The target was the UPF0102 protein B4O97_16555 from Marispirochaeta.

Target sequence: MNRSQQGRSGEQEAACYLQNLGHDIVTRNYSARNGEIDLITSLDERLHFVEVKKWILPRENLEFSINRRKIHRIRRTAEDFLAKNSRFRNWEKQFDVVYISETDRCVHYIPQAFEGGAE

Starting minibinder sequence: MSNKEKYKEKKKKLKEVIKKLREKRDSLSDEAKSKFVTLFFKVAILFGANEGGDEVDETVIKKMDSLLEELNEILKEAQ

Structure prediction before any mutation:
């Protein structure tokens, strides 16, 4: 009934973009105790943990970034997902960022934006 | 020069070229604007992931150099 109301969300825009690149959507808005991942997708036996950021051009300033604290929370949430979904145990994993411009709906995909890194 | 010192130096250079490109944004082609925005986000993520430069290695330094080169190429097109 109201699927058209969600078609204008930045996360739906990012999901559509990734699907057009061949990704399958594994889950949306995955939540764990201390974090959330906006999209989890799969492509060629690789899991993509995707953060979606809305952006208003052209006045974006350089200080708007994903910081260490956010990266750490995303990593921990991904570990929680993998612990609960053992079928992905042997898959490669990567952390991506998708920026959506609210002004013109342009998508800027940054694959492997940061490492899954231990510690 | 330590990696921390290299990081700080290259961070200044990246900020300078981004500032120049923002000032010249209206003279960029649509293709160059899109490249600039993508590179801007890559730089922003790199700065956020490596705040302070305390644990920066040679891989990060090389990525900063690559980003600086790409941004300078766009800047040449704007002039």
């Amino acid at each position: 009934m109201n699927r058209s109301q969600q078609g204008r969300s930045g996360e739906q825009e990012a999901a559509c973009y990734l699907q057009n690149l061949g990704h399958d959507i594994v889950t949306r808005n995955y939540s764990a105790r201390n974090g959330e991942i906006d999209l989890i997708t799969s492509l060629d036996e690789r899991l993509h943990f995707v953060e979606v950021k809305k952006w208003i051009l052209p006045r974006e300033n350089l200080e708007f970034s994903i910081n260490r604290r956010k990266i750490h929370r995303i990593r921990r949430t991904a570990e929680d997902f993998l612990a609960k979904n053992s079928r992905f145990r042997n898959w490669e994993k990567q952390f991506d960022v998708v920026y959506i411009s609210e002004t013109d709906r342009c998508v800027h995909y940054i694959p492997q934006a940061f490492e899954g890194g231990a510690e | 020069m330590s990696n921390k010192e290299k990081y700080k130096e290259k961070k200044k250079k990246l900020k300078e070229v981004i500032k120049k490109l923002r000032e010249k944004r209206d003279s960029l082609s649509d293709e160059a604007k899109s490249k600039f925005v993508t590179l801007f986000f890559k730089v922003a993520i790199l700065f956020g992931a490596n705040e302070g430069g305390d644990e920066v290695d040679e891989t990060v330094i090389k990525k900063m150099d690559s980003l600086l080169e790409e941004l300078n190429e766009i800047l040449k097109e704007a002039q």

All structures and outcomes described here were computed predictions, and none was confirmed by experiment.

Step 1 made the substitution S34H in the binder's second helix, and the modelled interface improved. The serine had only grazed target H108, whereas the histidine lay against it and hydrogen bonded to the backbone of target V107. A longer side chain probably reached this strand more easily. Although binder F41 lost contact with target I110, this design became the running best.

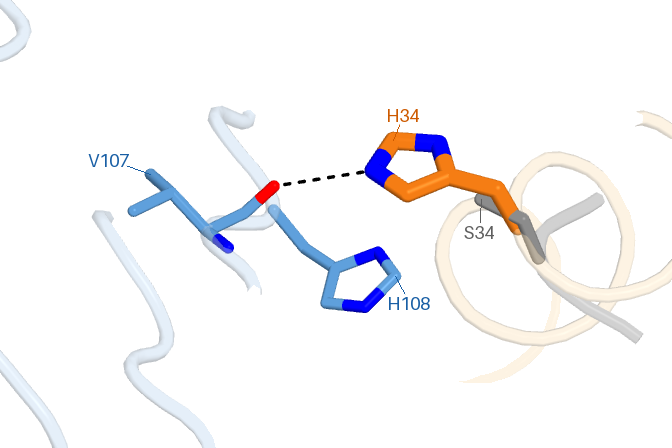
Binder substitution S34H beside target V107 and H108, with the old side chain gray, the new one orange and target residues blue. Dashes in these pictures mark polar contacts in a single prediction; some don't hold up in repeat predictions, and the text doesn't count them.

With R22E in helix 1 and F41Y in helix 2, step 2 saw the modelled interface deteriorate. The arginine had hydrogen bonded to the backbone of target R59 and E60, while the glutamate, a poor hydrogen bond donor, made no lasting contact. The tyrosine kept the phenylalanine's target partners, W55, Y99 and H108. Neither substitution was retained.

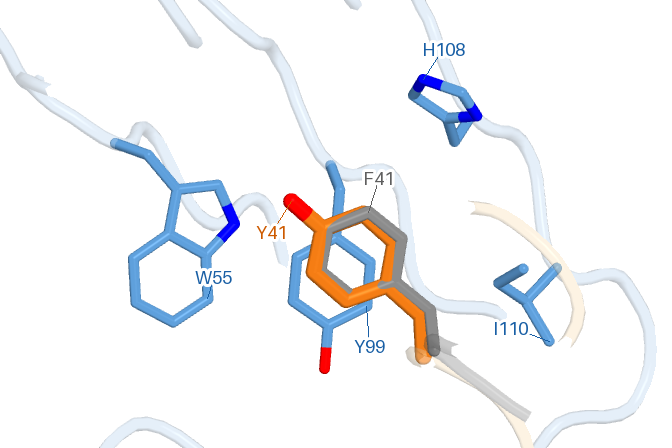
F41Y with target W55, Y99, H108 and I110.

Step 3 combined I45M and F47L in helix 2, and the modelled interface deteriorated sharply. The isoleucine had nestled among target V97, Y99, I110 and A113; methionine gained I66 but let go of Y99 and I110. The leucine lost the phenylalanine's contacts with target L62 and F64. Poorer hydrophobic fit at either site could have been responsible, and the pair was dropped.

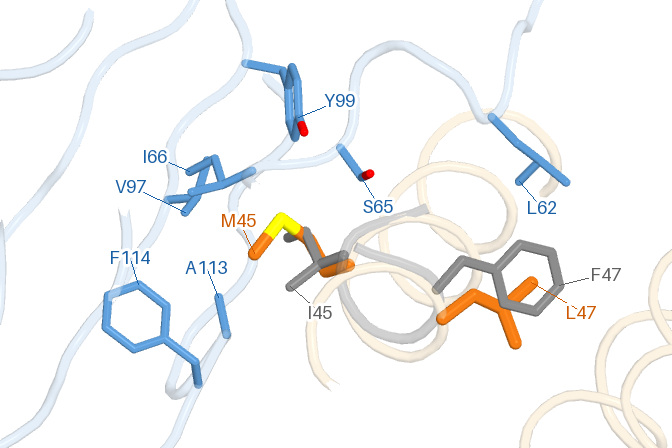
I45M and F47L among target L62, S65, I66, V97, Y99, A113 and F114.

Step 4, T38M in helix 2 with E51L in the following loop, also brought a large deterioration. Methionine rested against target H108 and I110 but lacked the threonine's hydrogen bond to H108, and binder H34 lost its bond to target V107. The glutamate's faint contact with target F64 and N67 disappeared. The lost hydrogen bonds offered a plausible cause, and the running best stood.

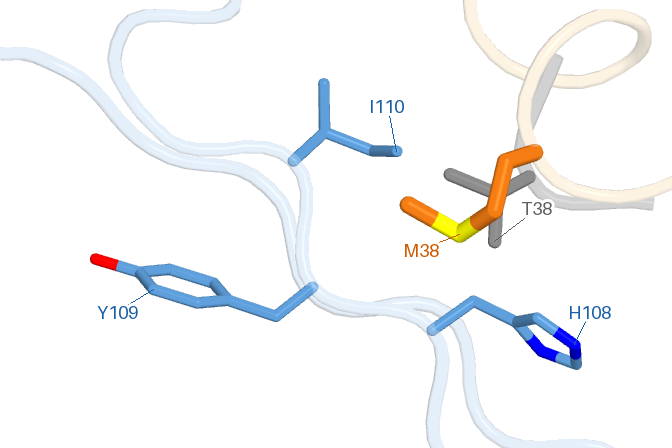
T38M beside target H108, Y109 and I110.

A44F, in helix 2, left the modelled interface essentially unchanged at step 5. The alanine had skimmed target L62 and F64, and the phenylalanine settled against L62 and S65. The site apparently had room for a ring without rewarding it, so alanine stayed.

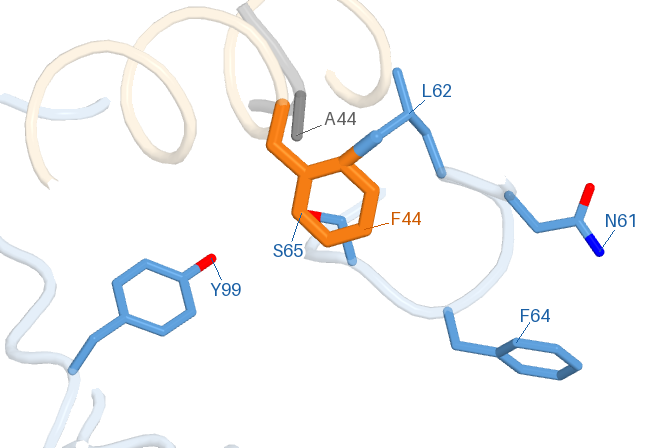
A44F near target N61, L62, F64, S65 and Y99.

The sole substitution in step 6 was T38Y, and the modelled interface deteriorated. Tyrosine exchanged the hydrogen bond to target H108 for contact with I110. Binder F41 regained target I110, but binder H34 lost target V107 and H108, and binder V37 lost target W55. Like methionine, the larger residue seemed to unsettle its neighbors, and threonine was kept.

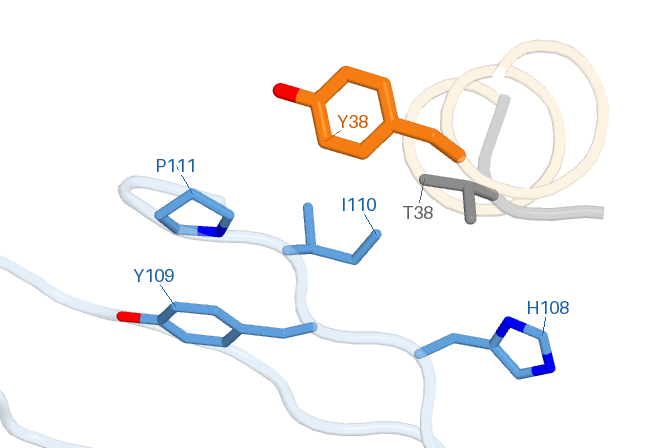
T38Y beside target H108, Y109, I110 and P111.

Step 7 paired G48L, in helix 2, with E51Q, and the modelled interface deteriorated. The glycine's backbone had hydrogen bonded to that of target R68; leucine gave up this bond and leaned on target S65 and I66. Position 51 remained peripheral, with glutamine just brushing target R68. The loss could not be assigned to either substitution, and both were discarded.

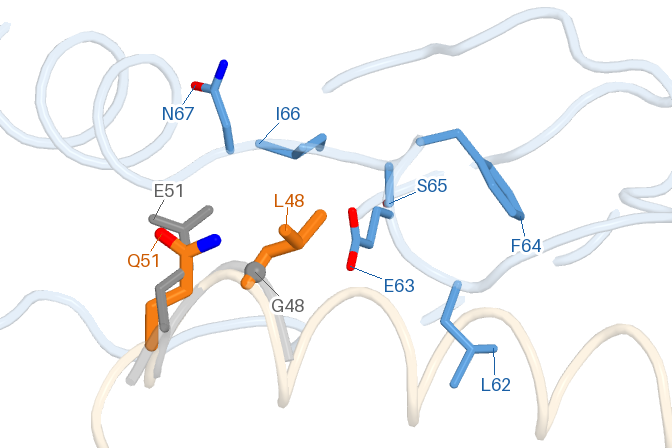
G48L and E51Q alongside target L62, E63, F64, S65, I66 and N67.

After F41S at step 8, the modelled interface deteriorated severely. Serine still met target W55 and Y99 but no longer reached H108. Binder V37 and F40 picked up target L57, and the latter also W55, while binder H34 lost its bond to target V107. A small polar residue presumably could not fill this largely aromatic patch, and phenylalanine remained.

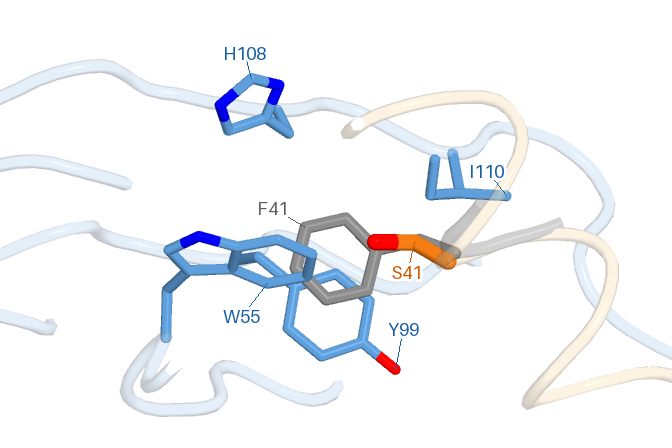
F41S with target W55, Y99, H108 and I110.

Step 9 introduced K42A in helix 2, and the modelled interface improved. Alanine touched target I110 as lysine had, and binder K63, in helix 3, formed new hydrogen bonds to the backbone of target Q112 and A113. Binder I45 lost target Y99 and I110, and binder G48 lost its bond to target R68. Removing a long, charged side chain may have let the helices settle differently. K42A joined S34H in the running best.

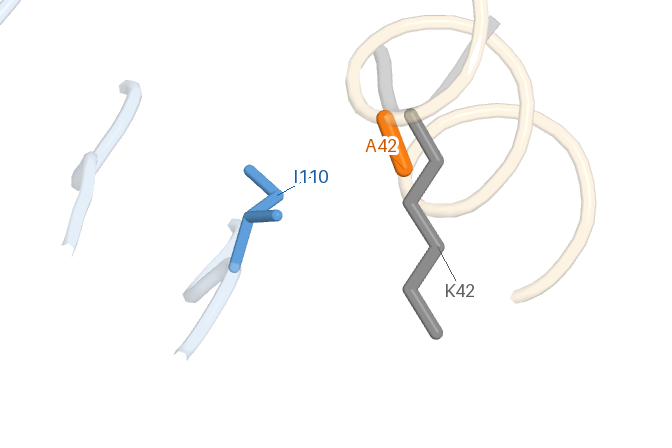
K42A next to target I110.

A44S and I45L together made the modelled interface deteriorate in step 10. Serine traded the alanine's contacts with target L62 and S65 for a hydrogen bond to the backbone of E63. Leucine kept target V97, lost A113 and added I66, Y99 and I110. Wider contact therefore did not guarantee a better fit, though the responsible substitution was unclear. Neither was carried forward.

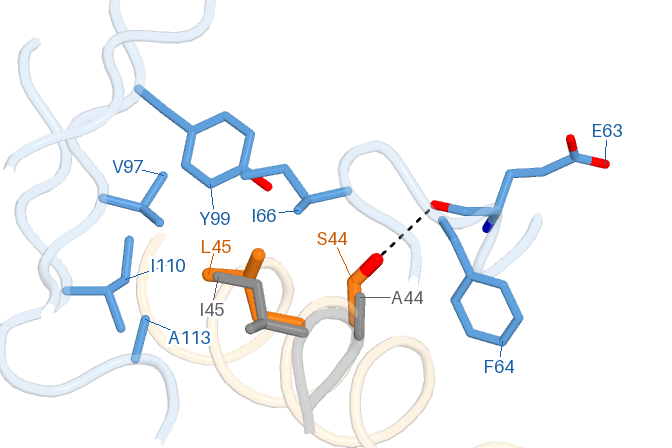
A44S and I45L among target E63, F64, I66, V97, Y99, I110 and A113.

Step 11 tested E51Y alone, and the modelled interface deteriorated. Both residues made only glancing contact with target R68, so the contacts did not explain the result. Glutamate was retained.

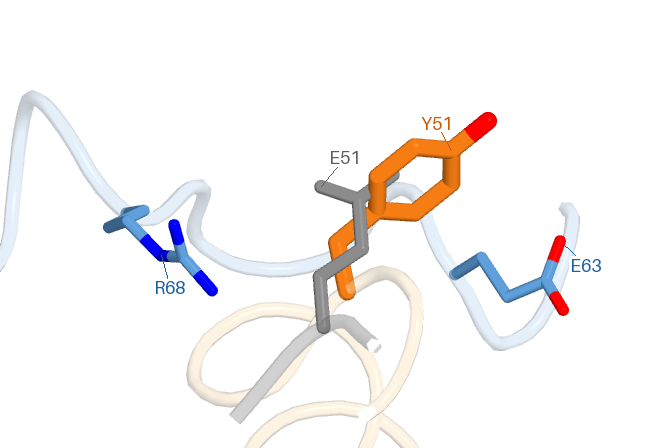
E51Y near target E63 and R68.

F41L, at step 12, made no appreciable difference to the modelled interface. Leucine reached the same target residues as phenylalanine, W55, Y99 and H108. Set against serine, this suggested that hydrophobic bulk mattered more than an aromatic ring. The running best was unchanged.

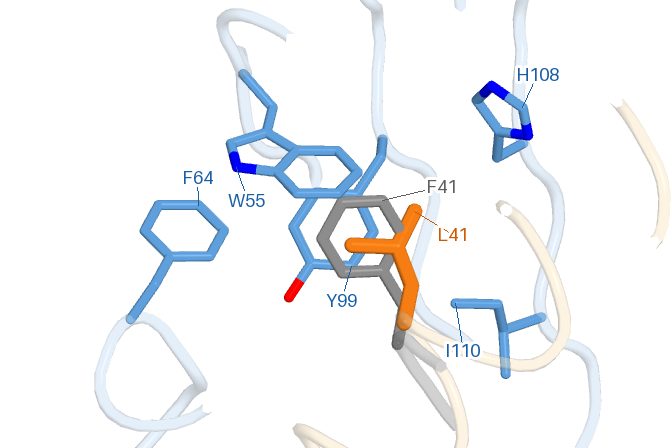
F41L with target W55, F64, Y99, H108 and I110.

Step 13 returned to F41Y, now by itself, and the modelled interface deteriorated. Tyrosine added target P58 and I110 to the existing partners, and binder G48 recovered its bond to target R68, while binder V37 lost target W55. The hydroxyl may have been costly to bury without a hydrogen bond partner, which would also fit step 2. It was not kept.

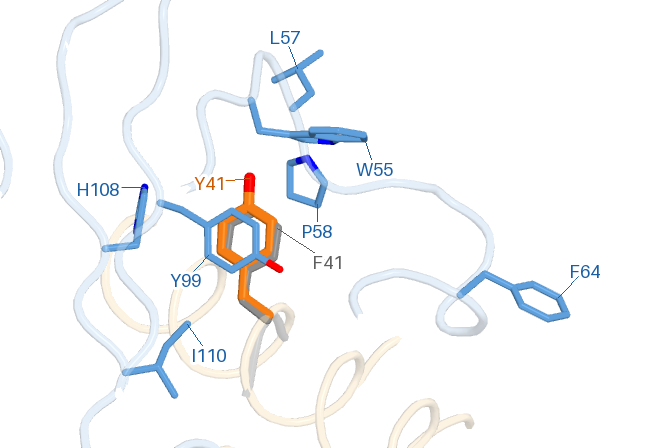
F41Y with target W55, L57, P58, F64, Y99, H108 and I110.

In step 14, A44Q was combined with K63F, and the modelled interface deteriorated. Glutamine held only loosely to target L62 and S65, and binder F40 lost target L62. Phenylalanine could not donate the lysine's hydrogen bonds to target Q112 and A113 and made no stable contact. That loss was a likely contributor, although it was not isolated. Both substitutions were set aside.

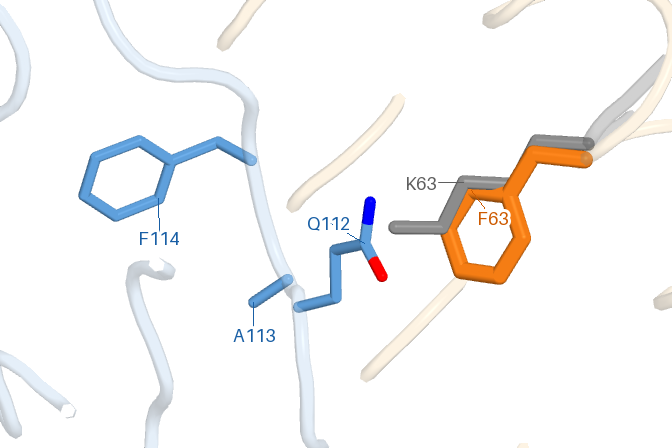
K63F near target Q112, A113 and F114.

The modelled interface held level when step 15 combined F41L and A44M. Leucine again preserved target W55, Y99 and H108, while methionine left target L62 and S65 and just grazed E63. Binder A42 lost target I110, and binder K63 lost its bond to target A113, with no evident net cost. The running best stayed in place.

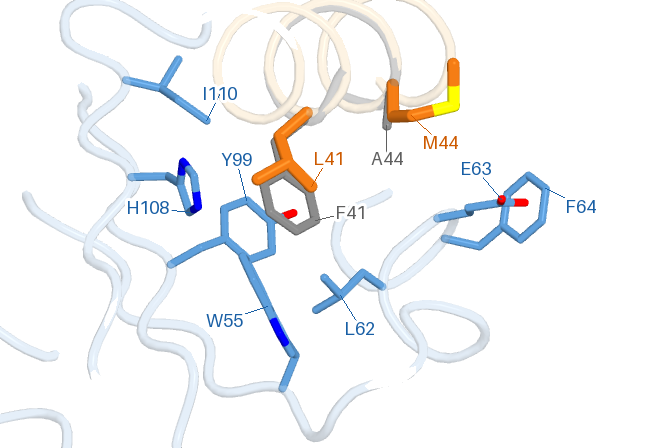
F41L and A44M among target W55, L62, E63, F64, Y99, H108 and I110.

R22H with E51N, in step 16, likewise left the modelled interface about the same. The arginine by now only brushed target E60, and histidine sat more firmly against it. Asparagine lost the glutamate's slight contact with target R68. Neither original charge appeared essential in this design, but the pair was not adopted.

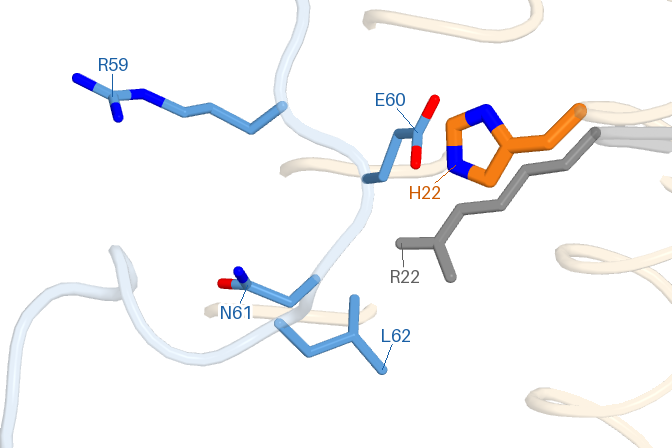
R22H near target R59, E60, N61 and L62.

Step 17 brought in H34Y and G48Q, and the modelled interface improved. Tyrosine preserved the bond to target V107 and the contact with H108, but not with C106. Where glycine had only skimmed the target, glutamine lay against N67 and hydrogen bonded to the backbone of R68. Binder E51 gained a salt bridge to target R68, while binder A42 lost target I110. The added polar contacts may have helped, though neither substitution was tested alone. Both entered the running best.

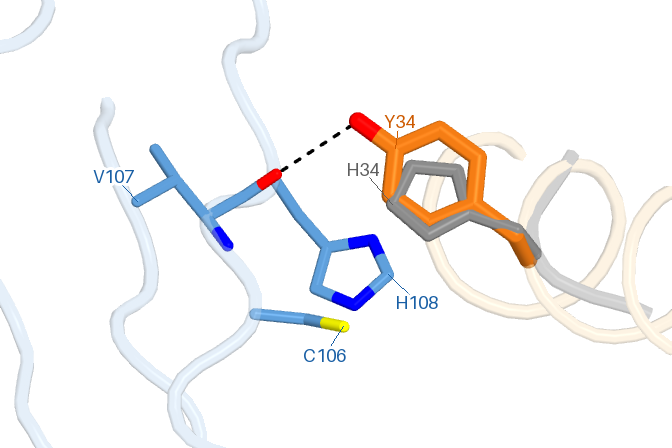
H34Y beside target C106, V107 and H108.

Step 18 applied F41L and the reversion Q48G, and the modelled interface deteriorated. Leucine kept target Y99 and H108 but exchanged L62 and I110 for W55. Glycine bonded to the backbone of target R68, yet the N67 contact and the salt bridge from binder E51 vanished. Binder I45 swapped target F114 for Y99, and binder R22 gained a bond to target R59. Because F41L had been neutral earlier, losing the glutamine was the likelier cause. Neither substitution was kept.

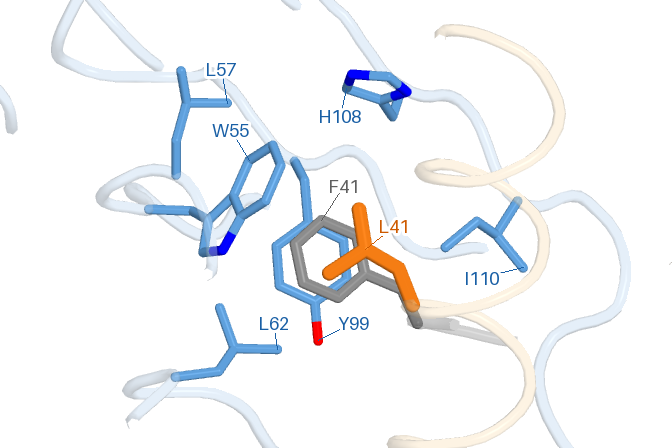
F41L with target W55, L57, L62, Y99, H108 and I110.

The best design overall came from step 17. It differed from the start by S34Y, K42A and G48Q, and its modelled interface was greatly improved and confidently predicted.

Final sequence: MSNKEKYKEKKKKLKEVIKKLREKRDSLSDEAKYKFVTLFFAVAILFQANEGGDEVDETVIKKMDSLLEELNEILKEAQ

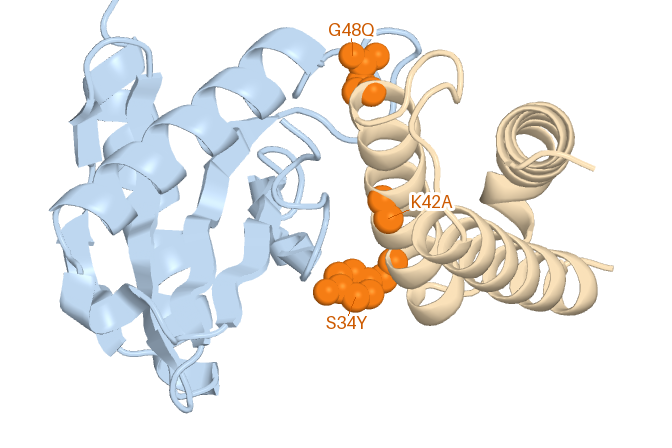
The final complex, with the target pale blue, the binder pale orange and side chains that differ from the start as orange spheres.

For this target, the predictions favored a hydrophobic center on binder helix 2 with polar contacts around it. Binder F41 covered target L62, Y99, H108 and I110, and binder I45 met target V97, A113 and F114, supported by binder V37 and F40. Position 41 needed a bulky nonpolar residue, with leucine tolerated but serine and tyrosine disfavored. Replacements of binder I45 and F47 fared poorly, though only in combinations.

Toward target V107 and H108, the predictions favored a hydrogen bonding ring at binder position 34 and a compact threonine at 38. Alanine was preferred to lysine at binder position 42, while extra bulk at 44 earned nothing. Around the edge, the favored design used binder Q48 and E51 to engage target N67 and R68, and binder K63 to bond to the backbone of target Q112 and A113. The predictions argued against large side chains at binder position 38, polar groups at 41 and tyrosine at 51.